Design review of a minibinder against bacterial NADPH-dependent 7-cyano-7-deazaguanine reductase

The starting design was a helical minibinder of 76 residues, which lay with its first and third helices against a largely helical face of the reductase.

Target sequence: MLKAEAFPAPEVTEVTLHATEFTSICPRTGQPDFGSVVIRYRPRRRCLESKALKYYLWSFRNEGAFCESLAARIADDIVFAVNPEWVRVEVHQNIRGGIAIVAAAERGKPQR

Starting binder sequence: GEEEEEEKEVEKIEEEAFKYLMKVQAKDVSEKDLEEIIKVAERAIKEAERFPPIALLAIGLLRVAKRKLRELKKQQ

This is the structural model for those sequences.
Amino acid sequence: MLKAEAFPAPEVTEVTLHATEFTSICPRTGQPDFGSVVIRYRPRRRCLESKALKYYLWSFRNEGAFCESLAARIADDIVFAVNPEWVRVEVHQNIRGGIAIVAAAERGKPQR
Amino acid sequence: GEEEEEEKEVEKIEEEAFKYLMKVQAKDVSEKDLEEIIKVAERAIKEAERFPPIALLAIGLLRVAKRKLRELKKQQ
């Protein structure tokens, strides 16, 4: 039960990618929302490639969506693309009116 | 070596995919262009087992192209 890993010491237990310039459209105002995306995952066989991720995140720049649905969509797309053991995606929106929003979505975690 | 050559090939594909992504965002994109871009993105998703880094780009491209096509058809 405890000794599942008979392999050499793991090279990577968790990867974090922080995209600091993320833009989408506010569904209420039609104006750009600015923020960031933080992705943490444990790779199984594949890793996210940073240039592809950059272009993928850029694809949301004209997307009218709330950060909750953005986090969920990004997480689902990452699961499809690289099939990680688990992934957590956080979408951070810059402060508006004294409130900052962080929406998170998680996928792939083992059942507890 | 072979890893460096593969990385250069992926970079070319990524830059080409980004050109499609820019085209799909253009104001004057046509239905014909969008239908072509959808086919390209769907093919790229099928090839993702060979080139996993392009999968995410292709998904993004497909999402935007399908959204724009729905918007154009709604105006008709």

All structures and outcomes here are computed predictions, and none has been tested by experiment.

On the binder's first helix, Phe18, Leu21 and Gln25 gathered around target Trp58. On its third, Leu56 and Leu57 lay against the target stretch from Ala52 to Tyr56, while Arg63 and Arg67 paired with target Glu63. The second helix contributed Ile45, resting on target Phe80.

The first trial, Q25M, left predicted affinity flat. Binder Gln25 had packed on target Trp58 and hydrogen-bonded to Asn62. Methionine kept the ring contact and added target Ser59 but gave up the hydrogen bond, so the exchange may simply have balanced out. Gln25 was retained.

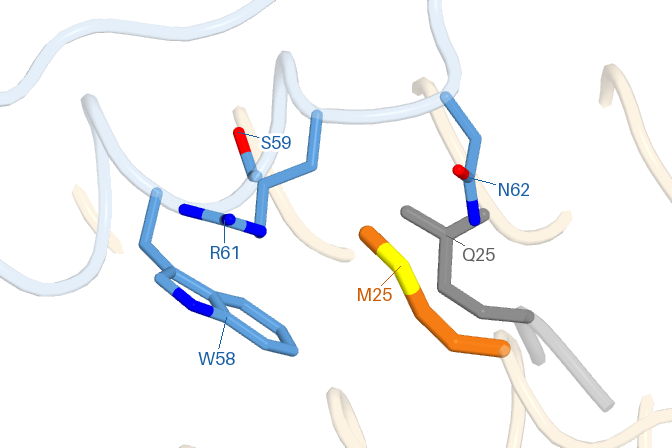
Q25M near target Trp58, Ser59 and Asn62, with the old side chain gray, the new one orange and target residues blue. The close-ups each come from a single predicted structure, whose polar contacts are dashed; the text follows the consensus of the predictions, so the two can differ.

With L57A, the binder was predicted to rank below the best design so far. Leu57, on the third helix, had touched target Ala52 and Tyr55, whereas alanine reached only Ala52. Losing nonpolar cover on the tyrosine ring was the likely cost.

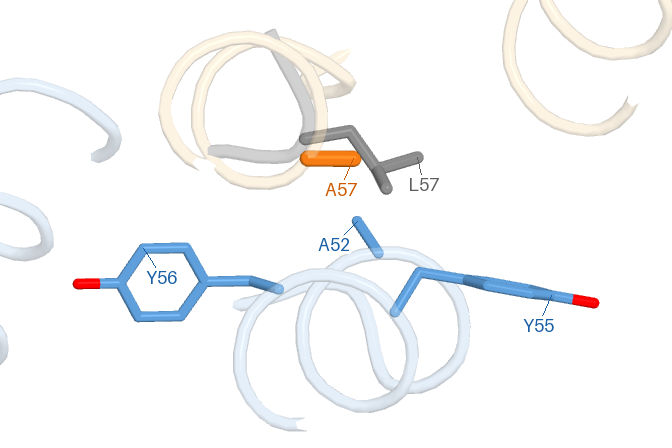
L57A with target Ala52, Tyr55 and Tyr56.

E49D gave about the same modelled grip on the target. Binder Glu49, on the second helix, had only grazed target Arg46, and aspartate formed a salt bridge with it. Charge pairs exposed to water often earn little, which may be why this one brought no advance.

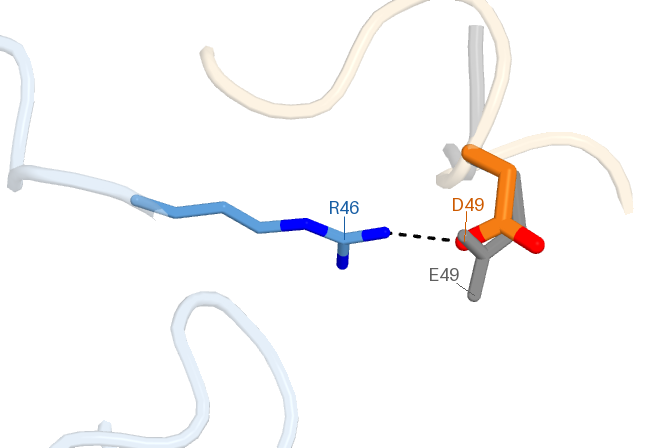
E49D beside target Arg46.

Predicted affinity fell sharply with R63K. Binder Arg63 had hydrogen-bonded to target Ser59 and its backbone, formed a salt bridge with Glu63, and packed on Phe60 and the like-charged Arg73. Lysine kept the polar links and the Phe60 contact but no longer packed on Arg73. The pose also shifted, and binder Gln25 lost its bond to target Asn62. Positive charge alone was evidently insufficient, and arginine's broad, flat guanidinium group may have fitted the site better.

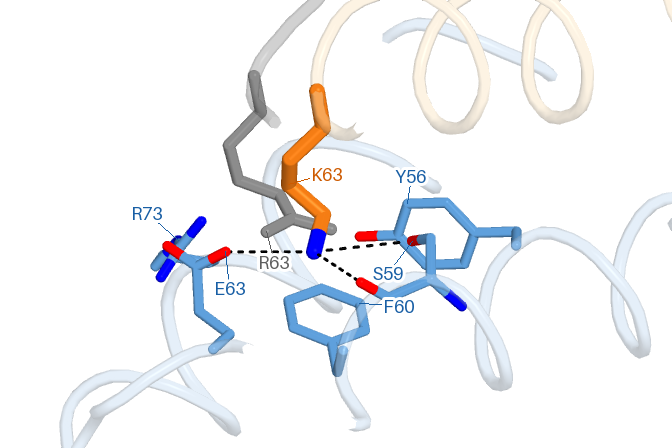
R63K among target Ser59, Phe60, Glu63 and Arg73.

R63L put the binder far below the best design so far in predicted binding. Leucine packed on target Ser59, Phe60 and Glu63 but could supply neither the hydrogen bonds nor the salt bridge. The pose moved again, and new packing elsewhere, including binder Ala48 on target Phe80, apparently did not compensate.

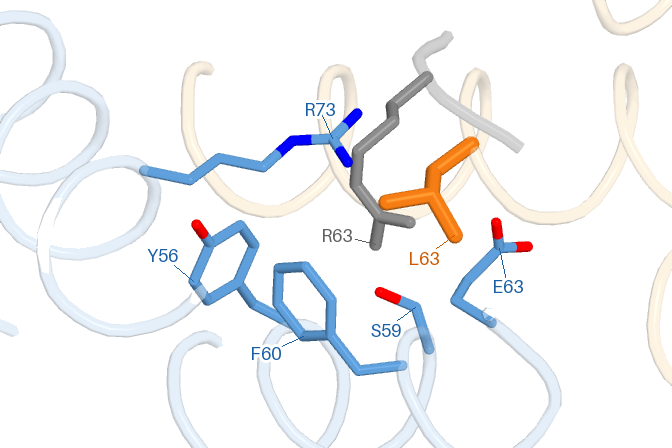
R63L among target Ser59, Phe60, Glu63 and Arg73.

With E11N, the expected grip was about the same. Glutamate and asparagine alike only brushed target Lys51 from this spot on the binder's first helix, so the negative charge seemed to contribute little.

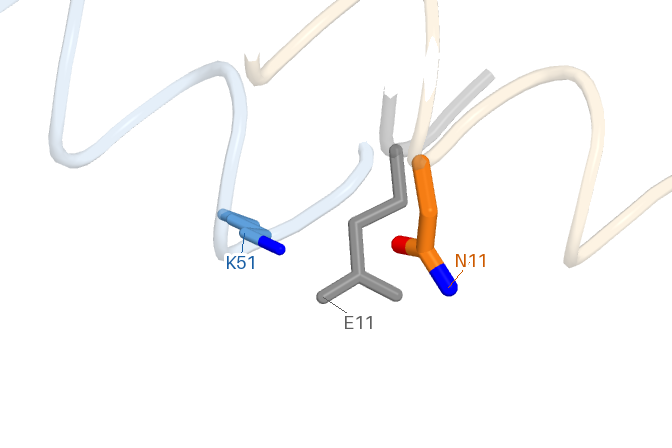
E11N near target Lys51.

E14R lowered predicted affinity. Binder Glu14 had packed on target Lys51 while sitting close to the like-charged target Glu49. Arginine removed that repulsion, but made only glancing contact with Glu49 and lost the packing on Lys51. A positive side chain near the lysine may have been a poor trade.

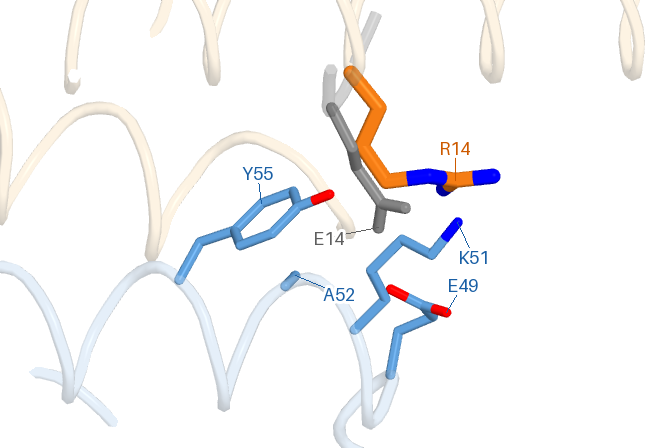
E14R with target Glu49, Lys51 and Tyr55.

The L56V binder was predicted to rank below the best design so far. Binder Leu56 had reached target Leu53, Tyr56, Asp77 and Ala81, spanning neighbouring helices. Valine touched only Ala52 and Tyr56, and was probably too short to fill the space between those helices.

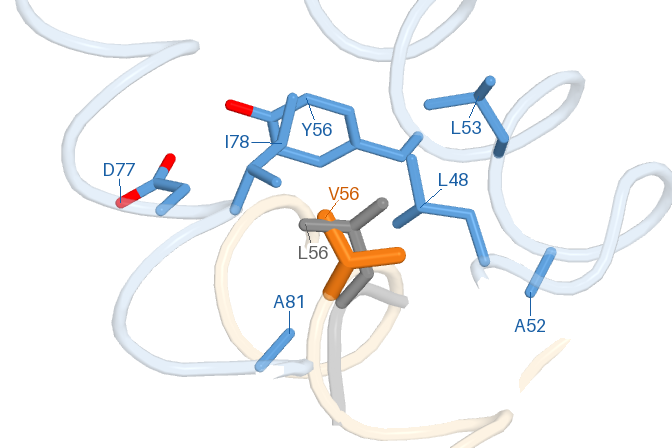
L56V among target Ala52, Leu53, Tyr56, Asp77 and Ala81.

With M22L, the modelled hold on the target was essentially unchanged. Met22, on the binder's first helix, had skimmed target Trp58, and leucine packed against it. The closer contact brought no evident benefit, and methionine stayed.

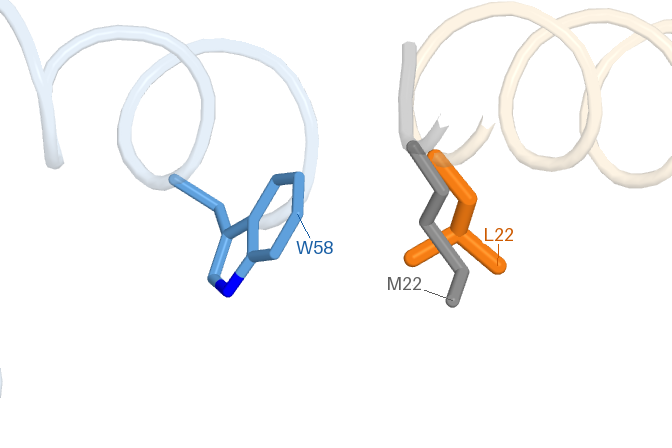
M22L beside target Trp58.

A26L raised predicted affinity. Binder Ala26 had made no lasting contact with the target, whereas leucine reached Trp58. It plausibly buried more of the large indole ring while leaving the neighbouring side chains in place. Although binder Leu57 lost its contact with target Ala52, this became the best design so far, and later trials carried A26L.

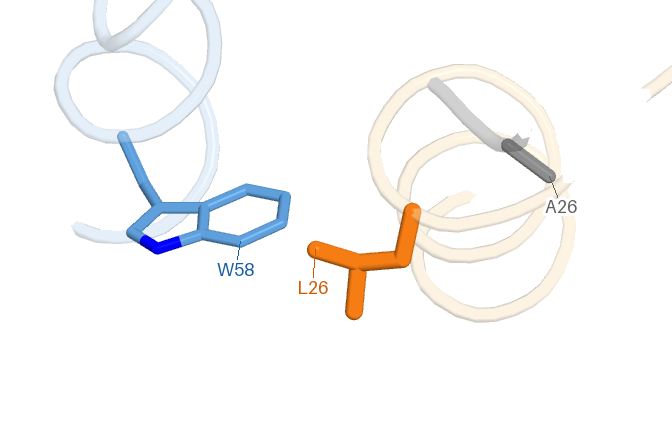
A26L beside target Trp58.

Repeated on this background, L57A was predicted to rank below the best design so far. Binder Leu57 now packed only on target Tyr55, and alanine exchanged that contact for Ala52. This strengthened the inference that the tyrosine was the partner that mattered.

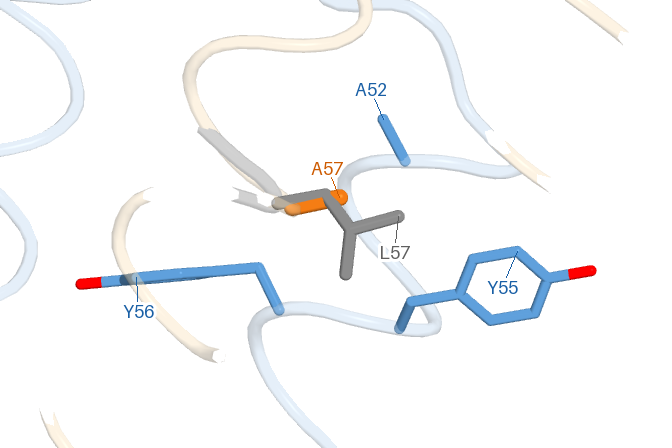
L57A on the A26L background, with target Ala52, Tyr55 and Tyr56.

P52G left the computed grip much as it was. Pro52, at the start of the binder's third helix, had packed on target Arg46, which glycine scarcely reached. Binder Glu6 meanwhile picked up target Lys3. Either the proline contact was minor or gains elsewhere offset its loss, and proline was retained.

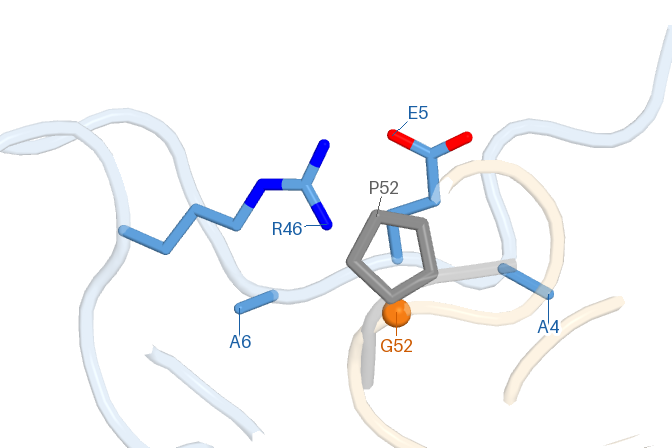
P52G with target Arg46 and the stretch from Ala4 to Ala6.

Predicted affinity stayed level with L56I. In the best design so far, binder Leu56 touched target Ile78 as well as its earlier partners. Isoleucine kept Tyr56, Asp77, Ile78 and Ala81, and traded Leu53 for Ala52. Since it is branched like valine but as large as leucine, valine's shortfall was more likely one of reach than of branching.

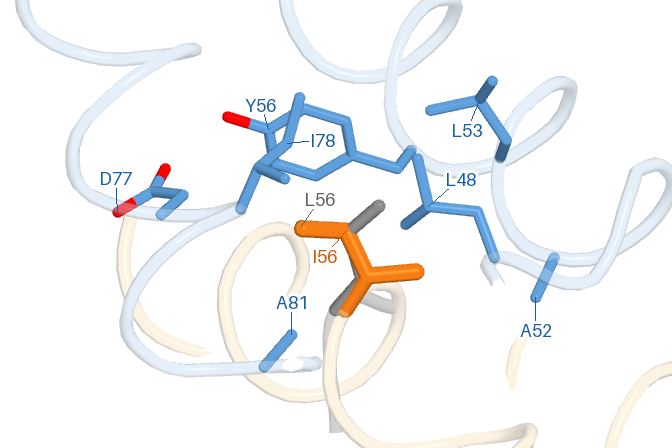
L56I among target Ala52, Leu53, Tyr56, Asp77, Ile78 and Ala81.

With L57H, the binder's predicted standing dropped far below the best design so far. Leucine had rested on target Tyr55, but the histidine variant could not be placed reliably on the target. A rigid, polar ring may suit this nonpolar patch badly, though there were no dependable contacts to confirm that.

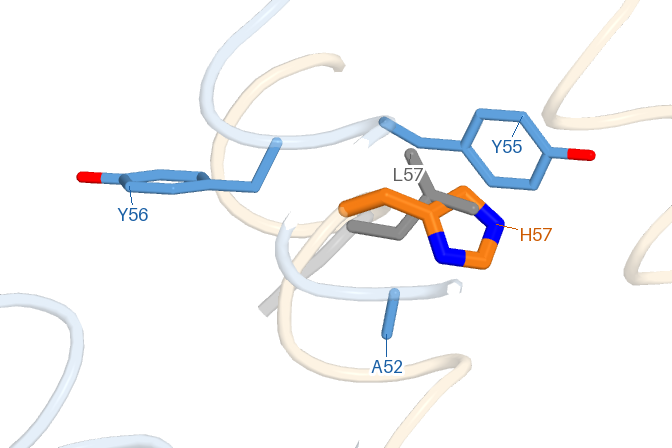
L57H with target Ala52, Tyr55 and Tyr56.

L56P was predicted to grip the target far worse. No trustworthy binding arrangement emerged to compare with leucine's fit between target Tyr56 and Ala81. Proline is short and lacks the backbone hydrogen a helix needs, so it may have both emptied that space and distorted the binder's third helix.

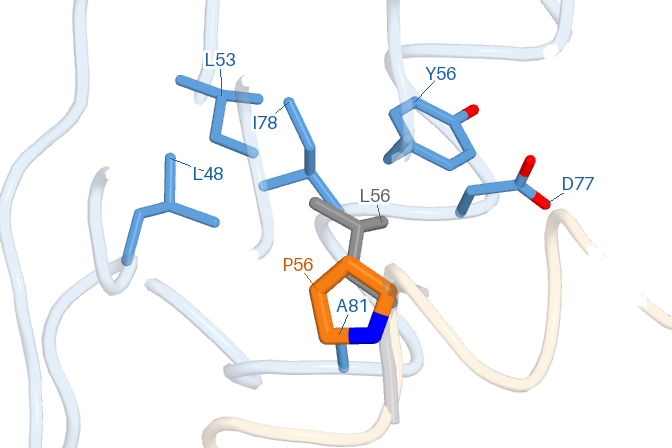
L56P laid onto the earlier design's pose, with target Leu53, Tyr56, Asp77, Ile78 and Ala81.

E49A made no real difference to predicted affinity. By this point binder Glu49 formed a salt bridge with target Arg46, which alanine reduced to a passing touch. Together with E49D, this suggested that the charge pair was dispensable.

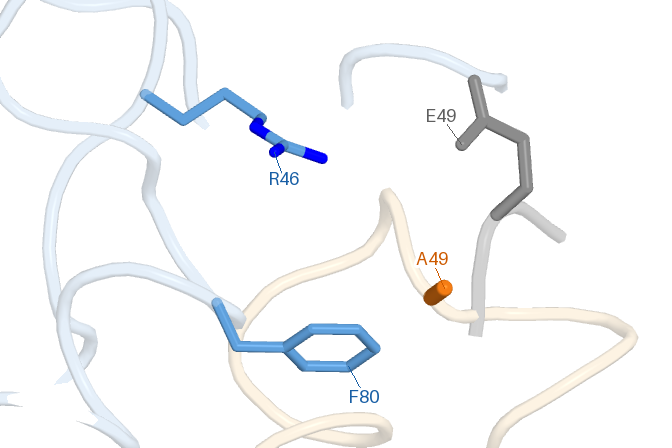
E49A with target Arg46 and Phe80.

With R63W, the binder was expected to rank far below the best design so far. Arginine's links to target Ser59 and Glu63 gave way to a complex too uncertain to interpret. Tryptophan is flat but bulky and uncharged, and probably could not reproduce that network.

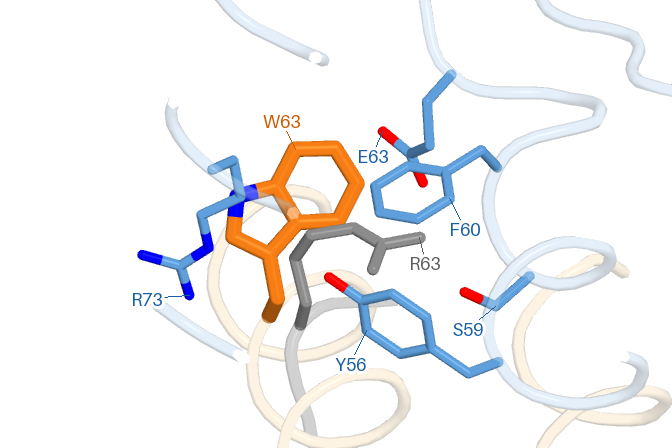
R63W among target Ser59, Phe60, Glu63 and Arg73.

R63N weakened the modelled grip. Asparagine lost the contacts with target Ser59, Phe60 and Glu63 and only brushed Arg73 and Asp77, while binder Leu56 lost target Ile78. It was presumably too short to stand in for arginine. The contacts did not explain why it cost less than lysine, which had preserved much more.

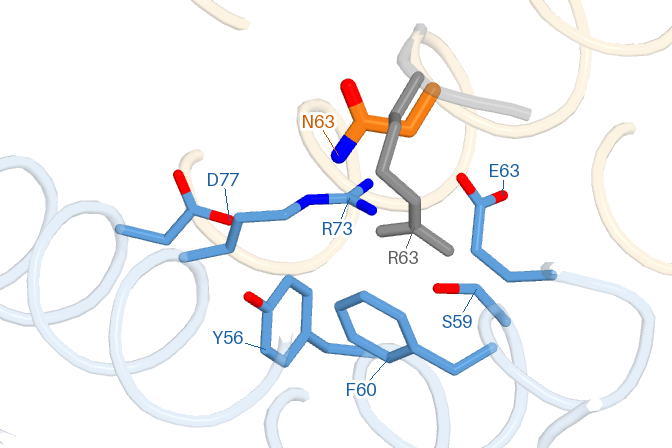
R63N with target Ser59, Phe60, Glu63, Arg73 and Asp77.

Predicted affinity rose with F18I. Binder Phe18 had packed on target Tyr55 and Trp58, and isoleucine packed on Lys51 and Tyr55 instead. Binder Leu57 regained target Ala52, while binder Leu56 lost target Ile78. The smaller side chain may have let the helices settle more comfortably, with binder Leu26 still covering Trp58, but the contacts alone did not establish the cause. The substitution was kept.

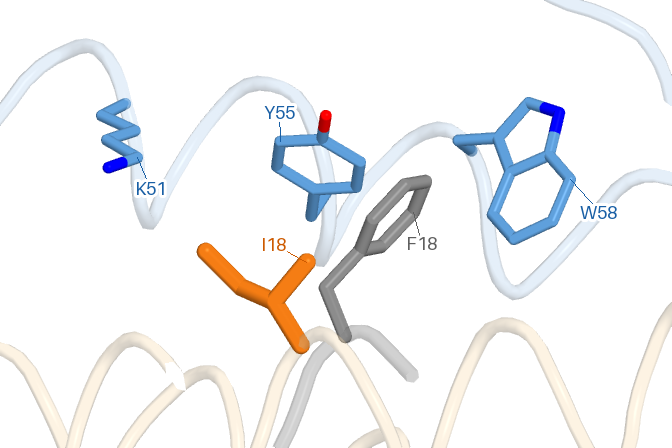
F18I with target Lys51, Tyr55 and Trp58.

The best design overall was therefore F18I+A26L, which had a confidently modelled interface and was predicted to bind better than the starting design.

Final binder sequence: GEEEEEEKEVEKIEEEAIKYLMKVQLKDVSEKDLEEIIKVAERAIKEAERFPPIALLAIGLLRVAKRKLRELKKQQ

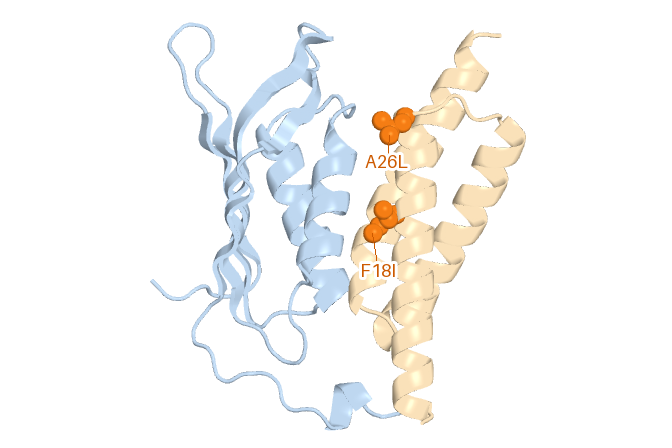
The final complex, with the target pale blue, the binder pale orange and the side chains from F18I+A26L shown as orange spheres.

For this target, the predictions favor aliphatic cover over its Tyr55 and Trp58. That means leucine at binder position 57, leucine at 26 and isoleucine at 18, the last tested only alongside Leu26. Binder position 56 favors leucine or isoleucine, long enough to reach from target Tyr56 to Asp77 and Ala81. Binder position 63 favors arginine, engaging target Ser59, Phe60, Glu63 and Arg73, and no replacement tried matched it. Binder Leu21, Ile45, Ile59 and Arg67 also sat in the interface, but their contributions went untested.

The predictions argue against shortening binder positions 56 or 57, placing proline at 56 or histidine at 57, and turning binder Glu14 into arginine. Binder positions 11, 22, 25, 49 and 52 tolerated the substitutions tried without gaining from them, and charge pairing with target Arg46 offered no predicted advantage.